Interviewer: The binder covers a mostly helical surface on a bacterial SpoU-type tRNA/rRNA methyltransferase domain, where a hydrophobic patch lies beside a loop.

The target sequence is: MESAVILHNIRSVHNVGSIFRTADGAGVSKIILTGYSPSPIDHLGQPRKDFAKVSLGAENMVPWTQLKTIGAAIKQLKKEGFTIVAIELDKKSVNLFKYKPKKGEKLALILGNEVEGVSKPTLKQCDVIAQIPMRGKKESLNVSVAAGVAMFTLLK

The starting binder, a 63-residue minibinder, is: DEEERLRRFVEFQLDEMRRRRRARGEDDDEARERDRRDFRALEELFRNFKNYDELKRLFREFQ

Modelled complex:
């Protein structure tokens, strides 16, 4: 099953690198970096050593690209037939562990900013909002943990 | 094979929690509560896996 992960406005190189490593292990087909999420390469096109230390080369195993806006990424993936699933705590969210995608459904998961999460305008563009059921504030899980839980739960 | 990938992911995340604790200091109660929430999410993911008891021991040793 083809899958994608959008990493939107994640601040930490360590978090993005961790998610690349996990995505490789989970068999994710591609990663799209949006906003100011750090990339595996610097502005001169050179590999970032701080990224590679965390990702352990996963950026060479998982195809990735970078787009300026998350809206562009969502539009492109919808055109390619992906169901857009935001991983976020919201009043309209469903329980991640009880959400069962259709067989053969292509999923694109959105992970957002470590503090602010995924904005309401962005959530309105998503097909599903899925939460990891927790007791606490909106940003109670580390984003790399949330990403891995979502991947291993949904991308079987 | 899938359980081994899952085990590696859990072990990686436990190491990441230790790294974050060292950076923040060990007596930050908010950080500890965030770690407990992350840990419970990992535990819930693996609850129905064949080696759940073994993974549960790893989680216990982390605490």
């Amino acid at each position: 099953m083809e899958s994608a992960v959008i990493l939107h406005n994640i601040r930490s190189v360590h978090n993005v690198g961790s998610i690349f490593r996990t995505a490789d292990g989970a068999g994710v087909s591609k990663i799209i970096l949006t906003g100011y999420s750090p990339s595996p390469i610097d502005h001169l096109g050179q590999p970032r050593k701080d990224f590679a230390k965390v990702s352990l080369g996963a950026e060479n195993m998982v195809p990735w690209t970078q787009l300026k806006t998350i809206g562009a990424a969502i539009k492109q993936l919808k055109k390619e037939g992906f169901t857009i699933v935001a991983i976020e705590l919201d009043k309209k969210s469903v329980n991640l562990f009880k959400y069962k995608p259709k067989k053969g459904e292509k999923l694109a998961l959105i992970l957002g900013n470590e503090v602010e999460g995924v904005s309401k305008p962005t959530l309105k563009q998503c097909d599903v909002i899925a939460q990891i059921p927790m007791r606490g504030k909106k940003e109670s899980l580390n984003v790399s943990v949330a990403a891995g839980v979502a991947m291993f739960t949904l991308l079987k | 094979d899938e359980e081994e990938r899952l085990r590696r992911f859990v072990e990686f995340q436990l190491d990441e929690m230790r790294r974050r604790r060292r950076a923040r200091g060990e007596d930050d109660d908010e950080a500890r509560e965030r770690d407990r929430r992350d840990f419970r999410a990992l535990e819930e993911l693996f609850r129905n896996f064949k080696n759940y008891d073994e993974l549960k021991r790893l989680f216990r040793e982390f605490q």

How do they meet?

Designer: All structures and binding effects here are predictions; none is measured. The binder's first helix runs across the target's His14, Ser18, Arg21, Thr22 and Phe152. Its second covers the target's Phe97, Val145 and Val149, plus loop residues from Met134 to Asn142. Each variant is compared with the parent, the best design so far.

Interviewer: Take Ala41→Gly with Leu42→Pro in the second helix, where the old residues rest on the target's Leu141 and Val145, respectively. Is that a predicted gain or loss for binding?

Designer: A loss, with no reliable placement on the target. Glycine loosens helices and proline interrupts their backbone hydrogen bonds, so either could be responsible.

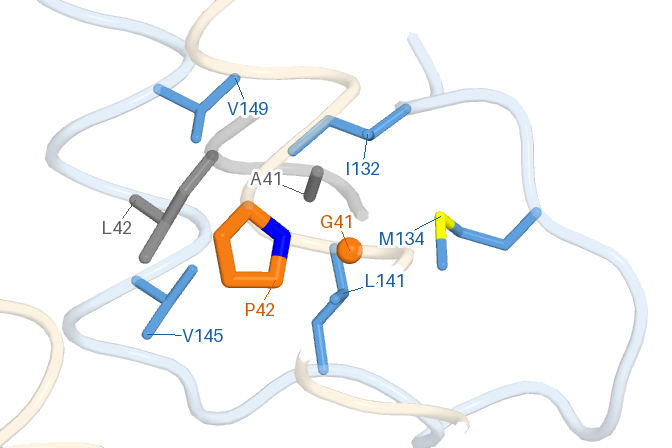
Ala41→Gly and Leu42→Pro on the parent's pose near the target's Leu141 and Val145, with old side chains gray, new ones orange and target residues blue. Here and below, any dashes link polar atoms that lie close in one sampled model; the text counts only contacts that most of the models share.

Interviewer: In the same helix, Arg34→Gln replaces a residue that grazes the target's Ser140. Which is predicted to bind more tightly, variant or parent?

Designer: The variant, which becomes the parent. Gln34 hydrogen-bonds to the backbone of Ser140. The binder's Arg37 now does too, and also packs against the target's Glu139 in a salt bridge. The shorter, neutral amide may let both residues settle against the loop.

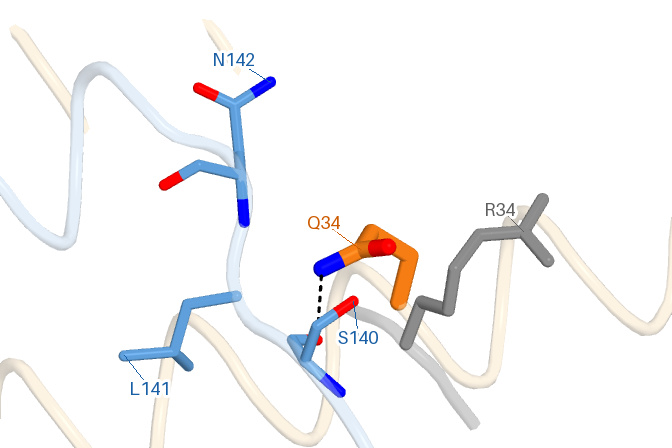
Arg34→Gln beside the target's Ser140, Leu141 and Asn142.

Interviewer: Consider Glu2→Gly, Phe12→Trp and Ala41→Val. On the target, Glu2 brushes Lys156, Phe12 lies against Ser18 and Arg21, and Ala41 meets Leu141. Is predicted binding better, worse or the same?

Designer: Far worse, and the binder's position becomes uncertain. Larger side chains at 12 and 41 may crowd the interface, but the three edits can't be separated.

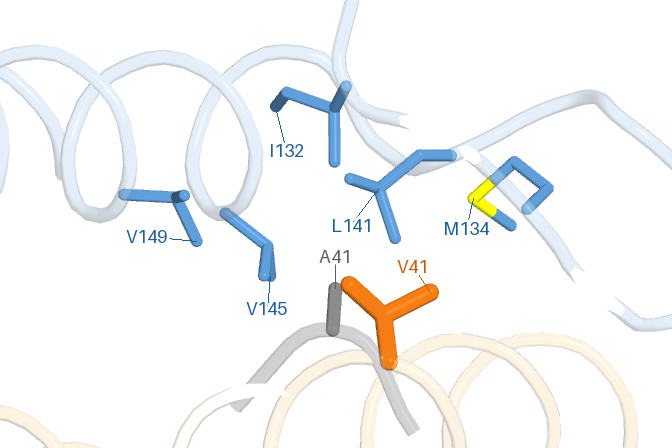
Ala41→Val near the target's Met134, Leu141 and Val145.

Interviewer: With Glu30→Ala and Leu45→Val, is the binder expected to hold on as well? Glu30 has no lasting target contact, while Leu45 touches the target's Val149 and Phe152.

Designer: No, less well. Ala30 stays off the target, and Val45 keeps Val149 but trades Phe152 for the target's Phe97. The binder's Arg5 also loses Phe152, and its Glu16 loses a hydrogen bond to the target's His14. Reduced coverage of Phe152 may matter, though neither edit is isolated.

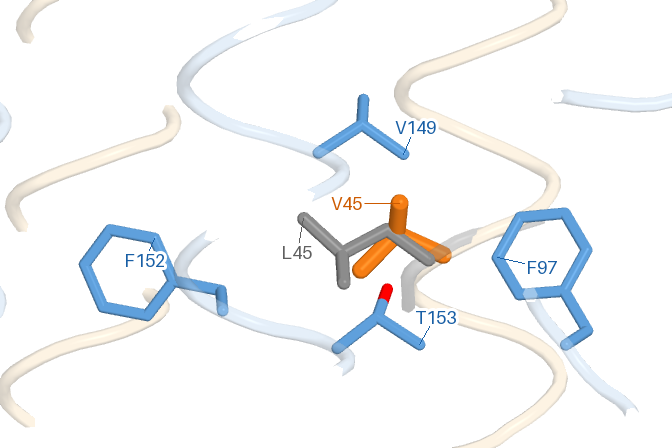
Leu45→Val among the target's Phe97, Val149 and Phe152.

Interviewer: Phe9, in the first helix, nestles against the target's Thr22, Gly148 and Phe152. Would Phe9→Trp be a modelled gain or loss?

Designer: A loss. Trp9 keeps those contacts and hydrogen-bonds to Thr22, while the binder's Glu2 reaches the target's Lys156. But the binder's Arg5, Gln13 and Arg37 lose packing on the target's Phe152, Val145 and Met134, respectively. The bigger ring may disturb its neighbors enough to cancel the new bond's benefit.

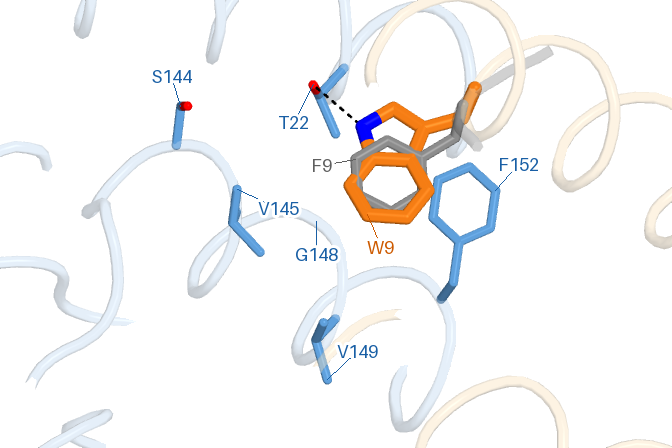
Phe9→Trp beside the target's Thr22, Gly148 and Phe152.

Interviewer: Now take Arg5→Ile, Glu16→Arg and Asn48→Asp. Arg5 leans on the target's Gly25 and Phe152, Glu16 hydrogen-bonds to its His14, and Asn48 skims its Phe97. Do the predictions favor variant or parent?

Designer: The parent, by a wide margin; the variant has no dependable pose. Reversing the charge at 16 probably sacrifices the histidine bond, but all three edits change charge, and any could contribute.

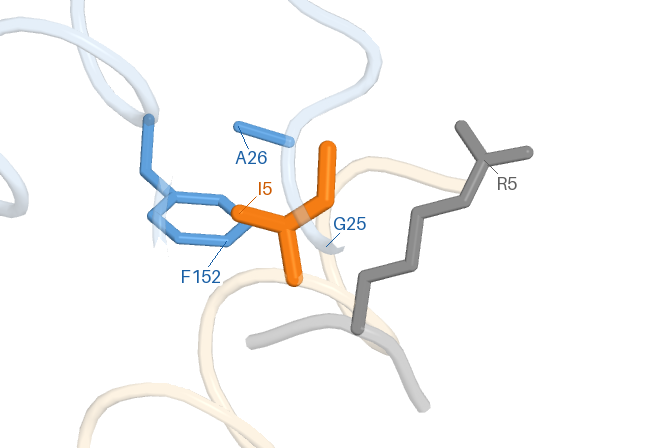
Arg5→Ile on the parent's pose, near the target's Gly25, Ala26 and Phe152.

Interviewer: Gln13, Asp38 and Leu42 all touch the target's Val145, and Asp38 also hydrogen-bonds to the backbone of its Asn142. Is computed binding better, worse or the same with Gln13→Leu, Asp38→Met and Leu42→Trp?

Designer: Much worse, with no clear binding arrangement. Methionine can't replace the aspartate's hydrogen bond, and tryptophan may be too bulky here. More hydrophobic surface needn't mean a better fit.

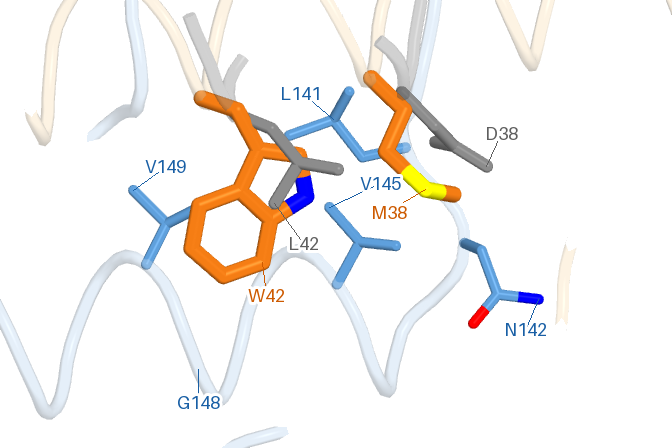
Asp38→Met and Leu42→Trp on the parent's pose, near the target's Asn142 and Val145.

Interviewer: Glu2 only brushes the target's Lys156, and Glu33 makes no persistent contact. After Glu2→Met and Glu33→Lys, is the predicted hold as good?

Designer: Yes, and even better, so both edits carry forward. Met2 packs against the target's Phe152, while Lys33 remains off the interface. A flexible, nonpolar side chain plausibly suits that aromatic ring, although removing two negative charges and adding a positive one could also matter.

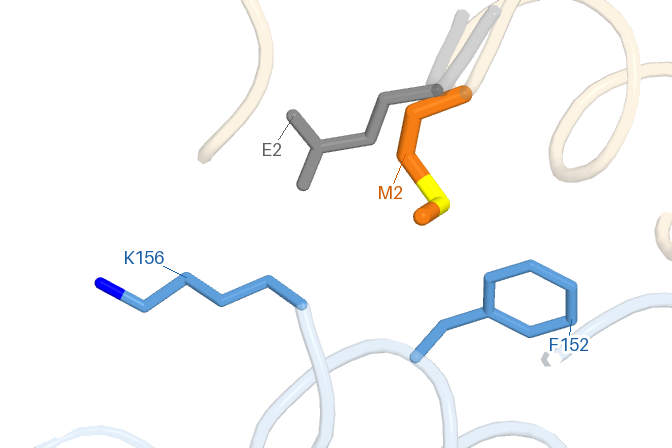
Glu2→Met near the target's Phe152 and Lys156.

Interviewer: Phe12 covers the target's Ser18 and Arg21. Is Phe12→Val expected to be a gain or a loss?

Designer: A large loss. Val12 hardly reaches either residue, and new contacts elsewhere, such as the binder's Phe49 on the target's Phe152, don't compensate. A flat ring probably spans this surface and lies along the arginine in a way valine can't.

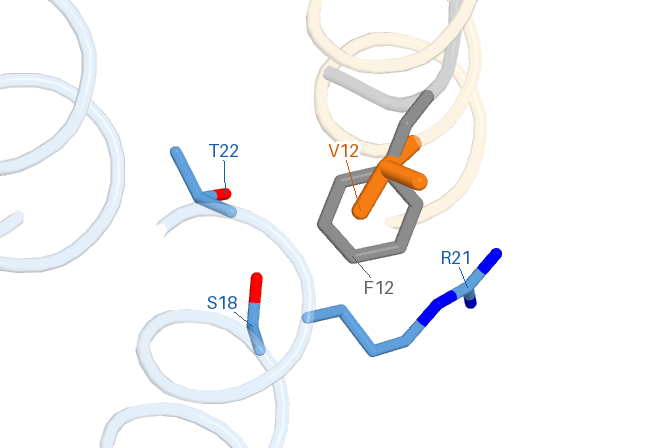
Phe12→Val beside the target's Ser18, Arg21 and Thr22.

Interviewer: Arg37 touches the target's Met134 and Glu139 and hydrogen-bonds to its Ser140 backbone; Ala41 sits on its Leu141. With Arg37→Gly and Ala41→Pro, does variant or parent have the tighter modelled binding?

Designer: The parent, by far. The variant sits differently, with Gly37 detached and Pro41 just grazing Met134 and Leu141. The pair removes a link to the loop and likely destabilizes the second helix.

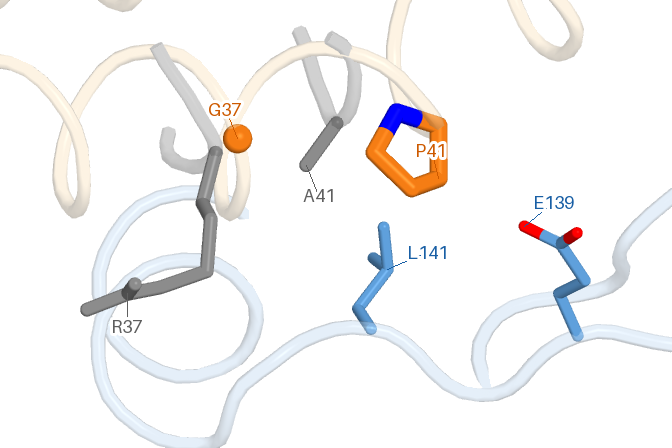
Arg37→Gly and Ala41→Pro near the target's Glu139 and Leu141, with the parent laid onto the variant's pose.

Interviewer: Combine Phe9→Trp with Leu42→Ile and Phe49→Tyr. On the target, Phe9 touches Thr22, Gly148 and Phe152, Leu42 meets Val145, and Phe49, in a binder loop, skims Phe152. Is the prediction better, worse or the same?

Designer: About the same, so the parent stays. Trp9 again bonds to Thr22 and now also touches Val145, Ile42 keeps Val145, and Tyr49 hydrogen-bonds to the Phe152 backbone. However, the binder's Gln13 loses a hydrogen bond to the target's Ser144, and its Arg5 shifts off Phe152. Gains and losses seem to balance.

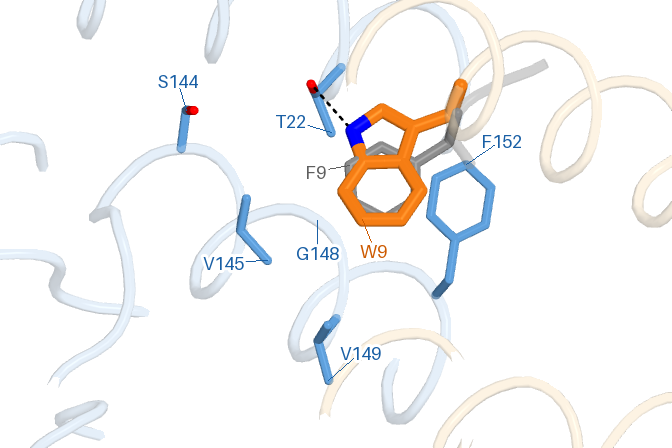
Phe9→Trp among the target's Thr22, Val145, Gly148 and Phe152.

Interviewer: Arg20, in the first helix, makes only glancing contact with the target's Asn142. Is the Arg20→Trp variant expected to hold on as well?

Designer: No, far less well. Trp20 finds the target's His14, Lys53 and Val54, but the binder's Gln13 loses the target's Ser144 and Val145, and Gln34 loses its bond to Ser140. The ring's new site may draw the binder away from more useful contacts.

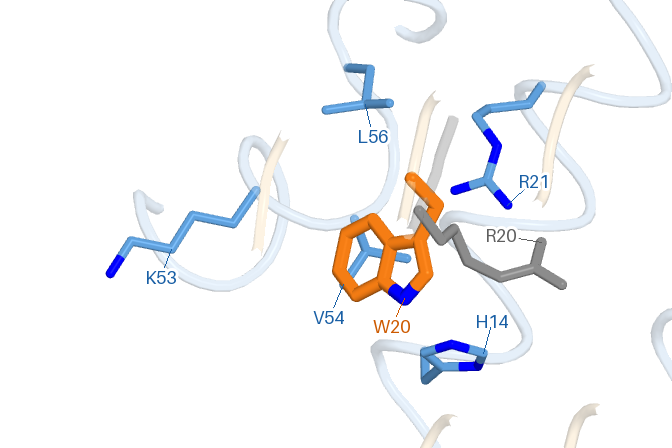
Arg20→Trp near the target's His14, Lys53 and Val54, with the parent laid onto the variant's pose.

Interviewer: Leu6 rests on the target's Phe152, and Gln34 bonds to its Ser140 backbone. Would Leu6→Val with Gln34→Thr be a computed gain or loss?

Designer: A large loss, with a changed pose. Val6 lands on the target's Phe97, and Thr34 lies loosely near its Arg21 and Lys53. Both replacements are shorter and branch near the backbone, so they may fail to reach the original partners.

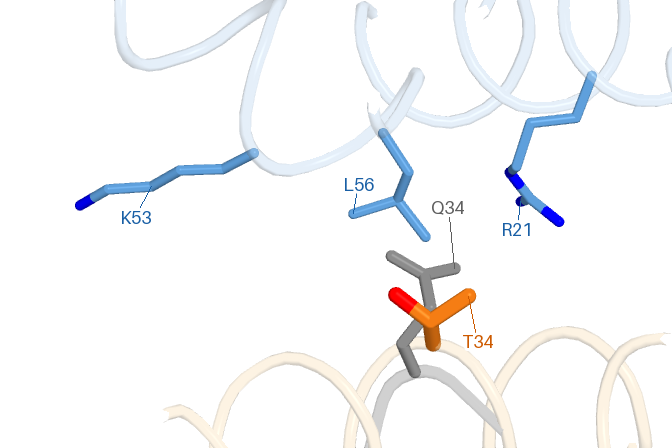
Gln34→Thr near the target's Arg21 and Lys53, with the parent laid onto the variant's pose.

Interviewer: Consider Glu44→Gln, Leu45→Ala and Lys50→Pro. Glu44 touches the target's Phe97, Leu45 its Val149 and Phe152, and Lys50, in a binder loop, has no regular contact. Which is predicted to bind more tightly?

Designer: The variant, and all three edits enter the parent. Gln44 and Pro50 make no stable target contact. Ala45 meets Phe97 and Val149, the binder's Phe46 moves onto Val149 and Phe152, and its Arg5 gains the target's Gly25. Alanine may make room for Phe46, which gains no such contacts in the Val45 variant, but the credit can't go to one edit.

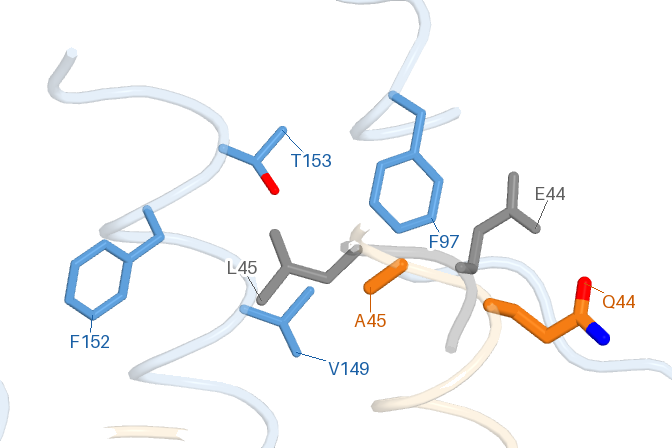
Leu45→Ala and Glu44→Gln near the target's Phe97, Val149 and Phe152.

Interviewer: Take Phe9→His, Glu16→His and Arg20→Thr. Phe9 fits against the target's Thr22, Gly148 and Phe152, Glu16 bonds to its His14, and Arg20 brushes its Asn142. Is modelled binding better, worse or the same?

Designer: Far worse, and no trustworthy pose emerges. A polar ring at 9 may suit that largely nonpolar site poorly, though the other edits could share the blame.

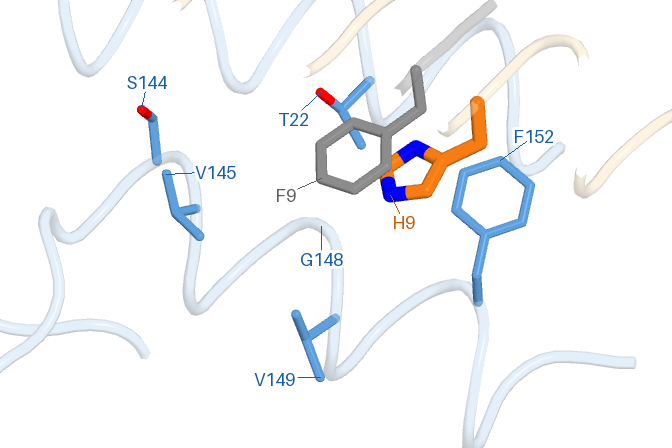
Phe9→His near the target's Thr22, Gly148 and Phe152.

Interviewer: What about Phe9→Trp, Gln13→Val and Glu54→Pro? Phe9 has those same partners, Gln13 bonds to the target's Ser144 and touches its Val145, and third-helix Glu54 is off the interface. Does the predicted hold survive?

Designer: Yes, about equally well, and the parent stays. Trp9 adds its Thr22 bond, Val13 scarcely reaches Val145, and Pro54 stays clear of the target. The binder's Arg5, Phe12 and Glu16 lose the target's Phe152, Ser18 and His14, respectively. The contacts don't explain why this costs so little.

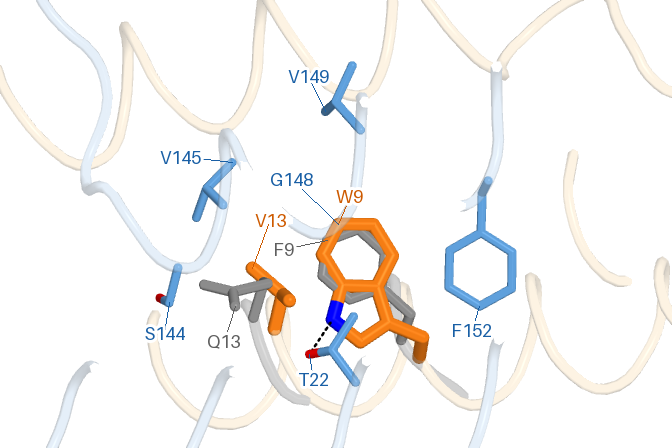
Phe9→Trp and Gln13→Val near the target's Thr22, Ser144 and Val145.

Interviewer: Consider Val10→Ile, Gln13→Val and Leu42→Ile. Val10 has no settled target contact, Gln13 engages the target's Ser144 and Val145, and Leu42 also meets Val145. Is that a predicted gain or loss?

Designer: A large loss, leaving no convincing pose. Val13 and Ile42 each appear in a variant that matches its parent, so the trouble may be Ile10 or the combination.

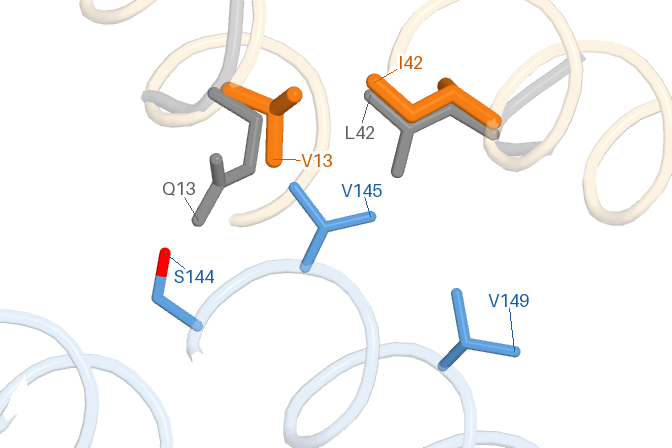
Leu42→Ile and Gln13→Val on the parent's pose, near the target's Ser144, Val145 and Val149.

Interviewer: Which design comes out best overall?

Designer: The one carrying Glu2→Met, Glu33→Lys, Arg34→Gln, Glu44→Gln, Leu45→Ala and Lys50→Pro. It is predicted to bind far better than the start, with a confidently modelled interface.

Its sequence is: DMEERLRRFVEFQLDEMRRRRRARGEDDDEARKQDRRDFRALEQAFRNFPNYDELKRLFREFQ

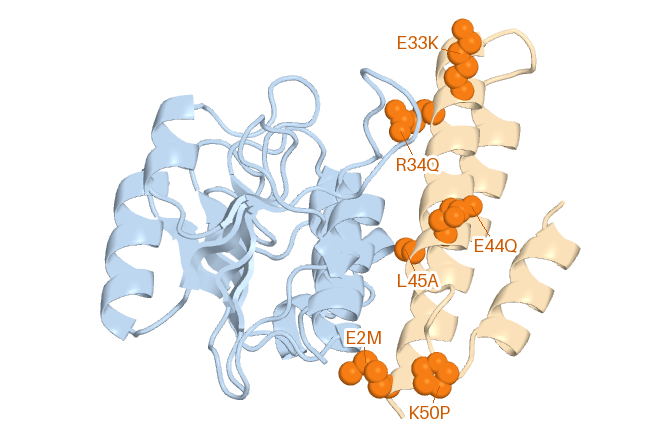
The final complex, with the target pale blue, the binder pale orange and side chains that differ from the start as orange spheres.

Interviewer: So what does this target want from a binder?

Designer: The predictions favor nonpolar cover for the target's Phe152, here from the binder's Met2, Leu6, Phe9 and Phe46, helped by Arg5. They favor phenylalanine at binder position 12, over the target's Ser18 and Arg21. Small alanines at 41 and 45 and leucine at 42 fit the target's Leu141, Val149 and Val145, respectively.

Polar partners complete the interface. The binder's Gln34, Arg37 and Asp38 bond to the target's loop backbone at Ser140 and Asn142, while its Gln13 and Glu16 reach the target's Ser144 and His14, although those two bonds seem less essential.

The predictions argue against valine at binder position 12 and tryptophan at 20, and show no benefit from tryptophan at 9. Combinations that put glycine or proline into the contacting stretch of the second helix also fare poorly. A new contact seems to help only when the rest of the interface keeps its fit.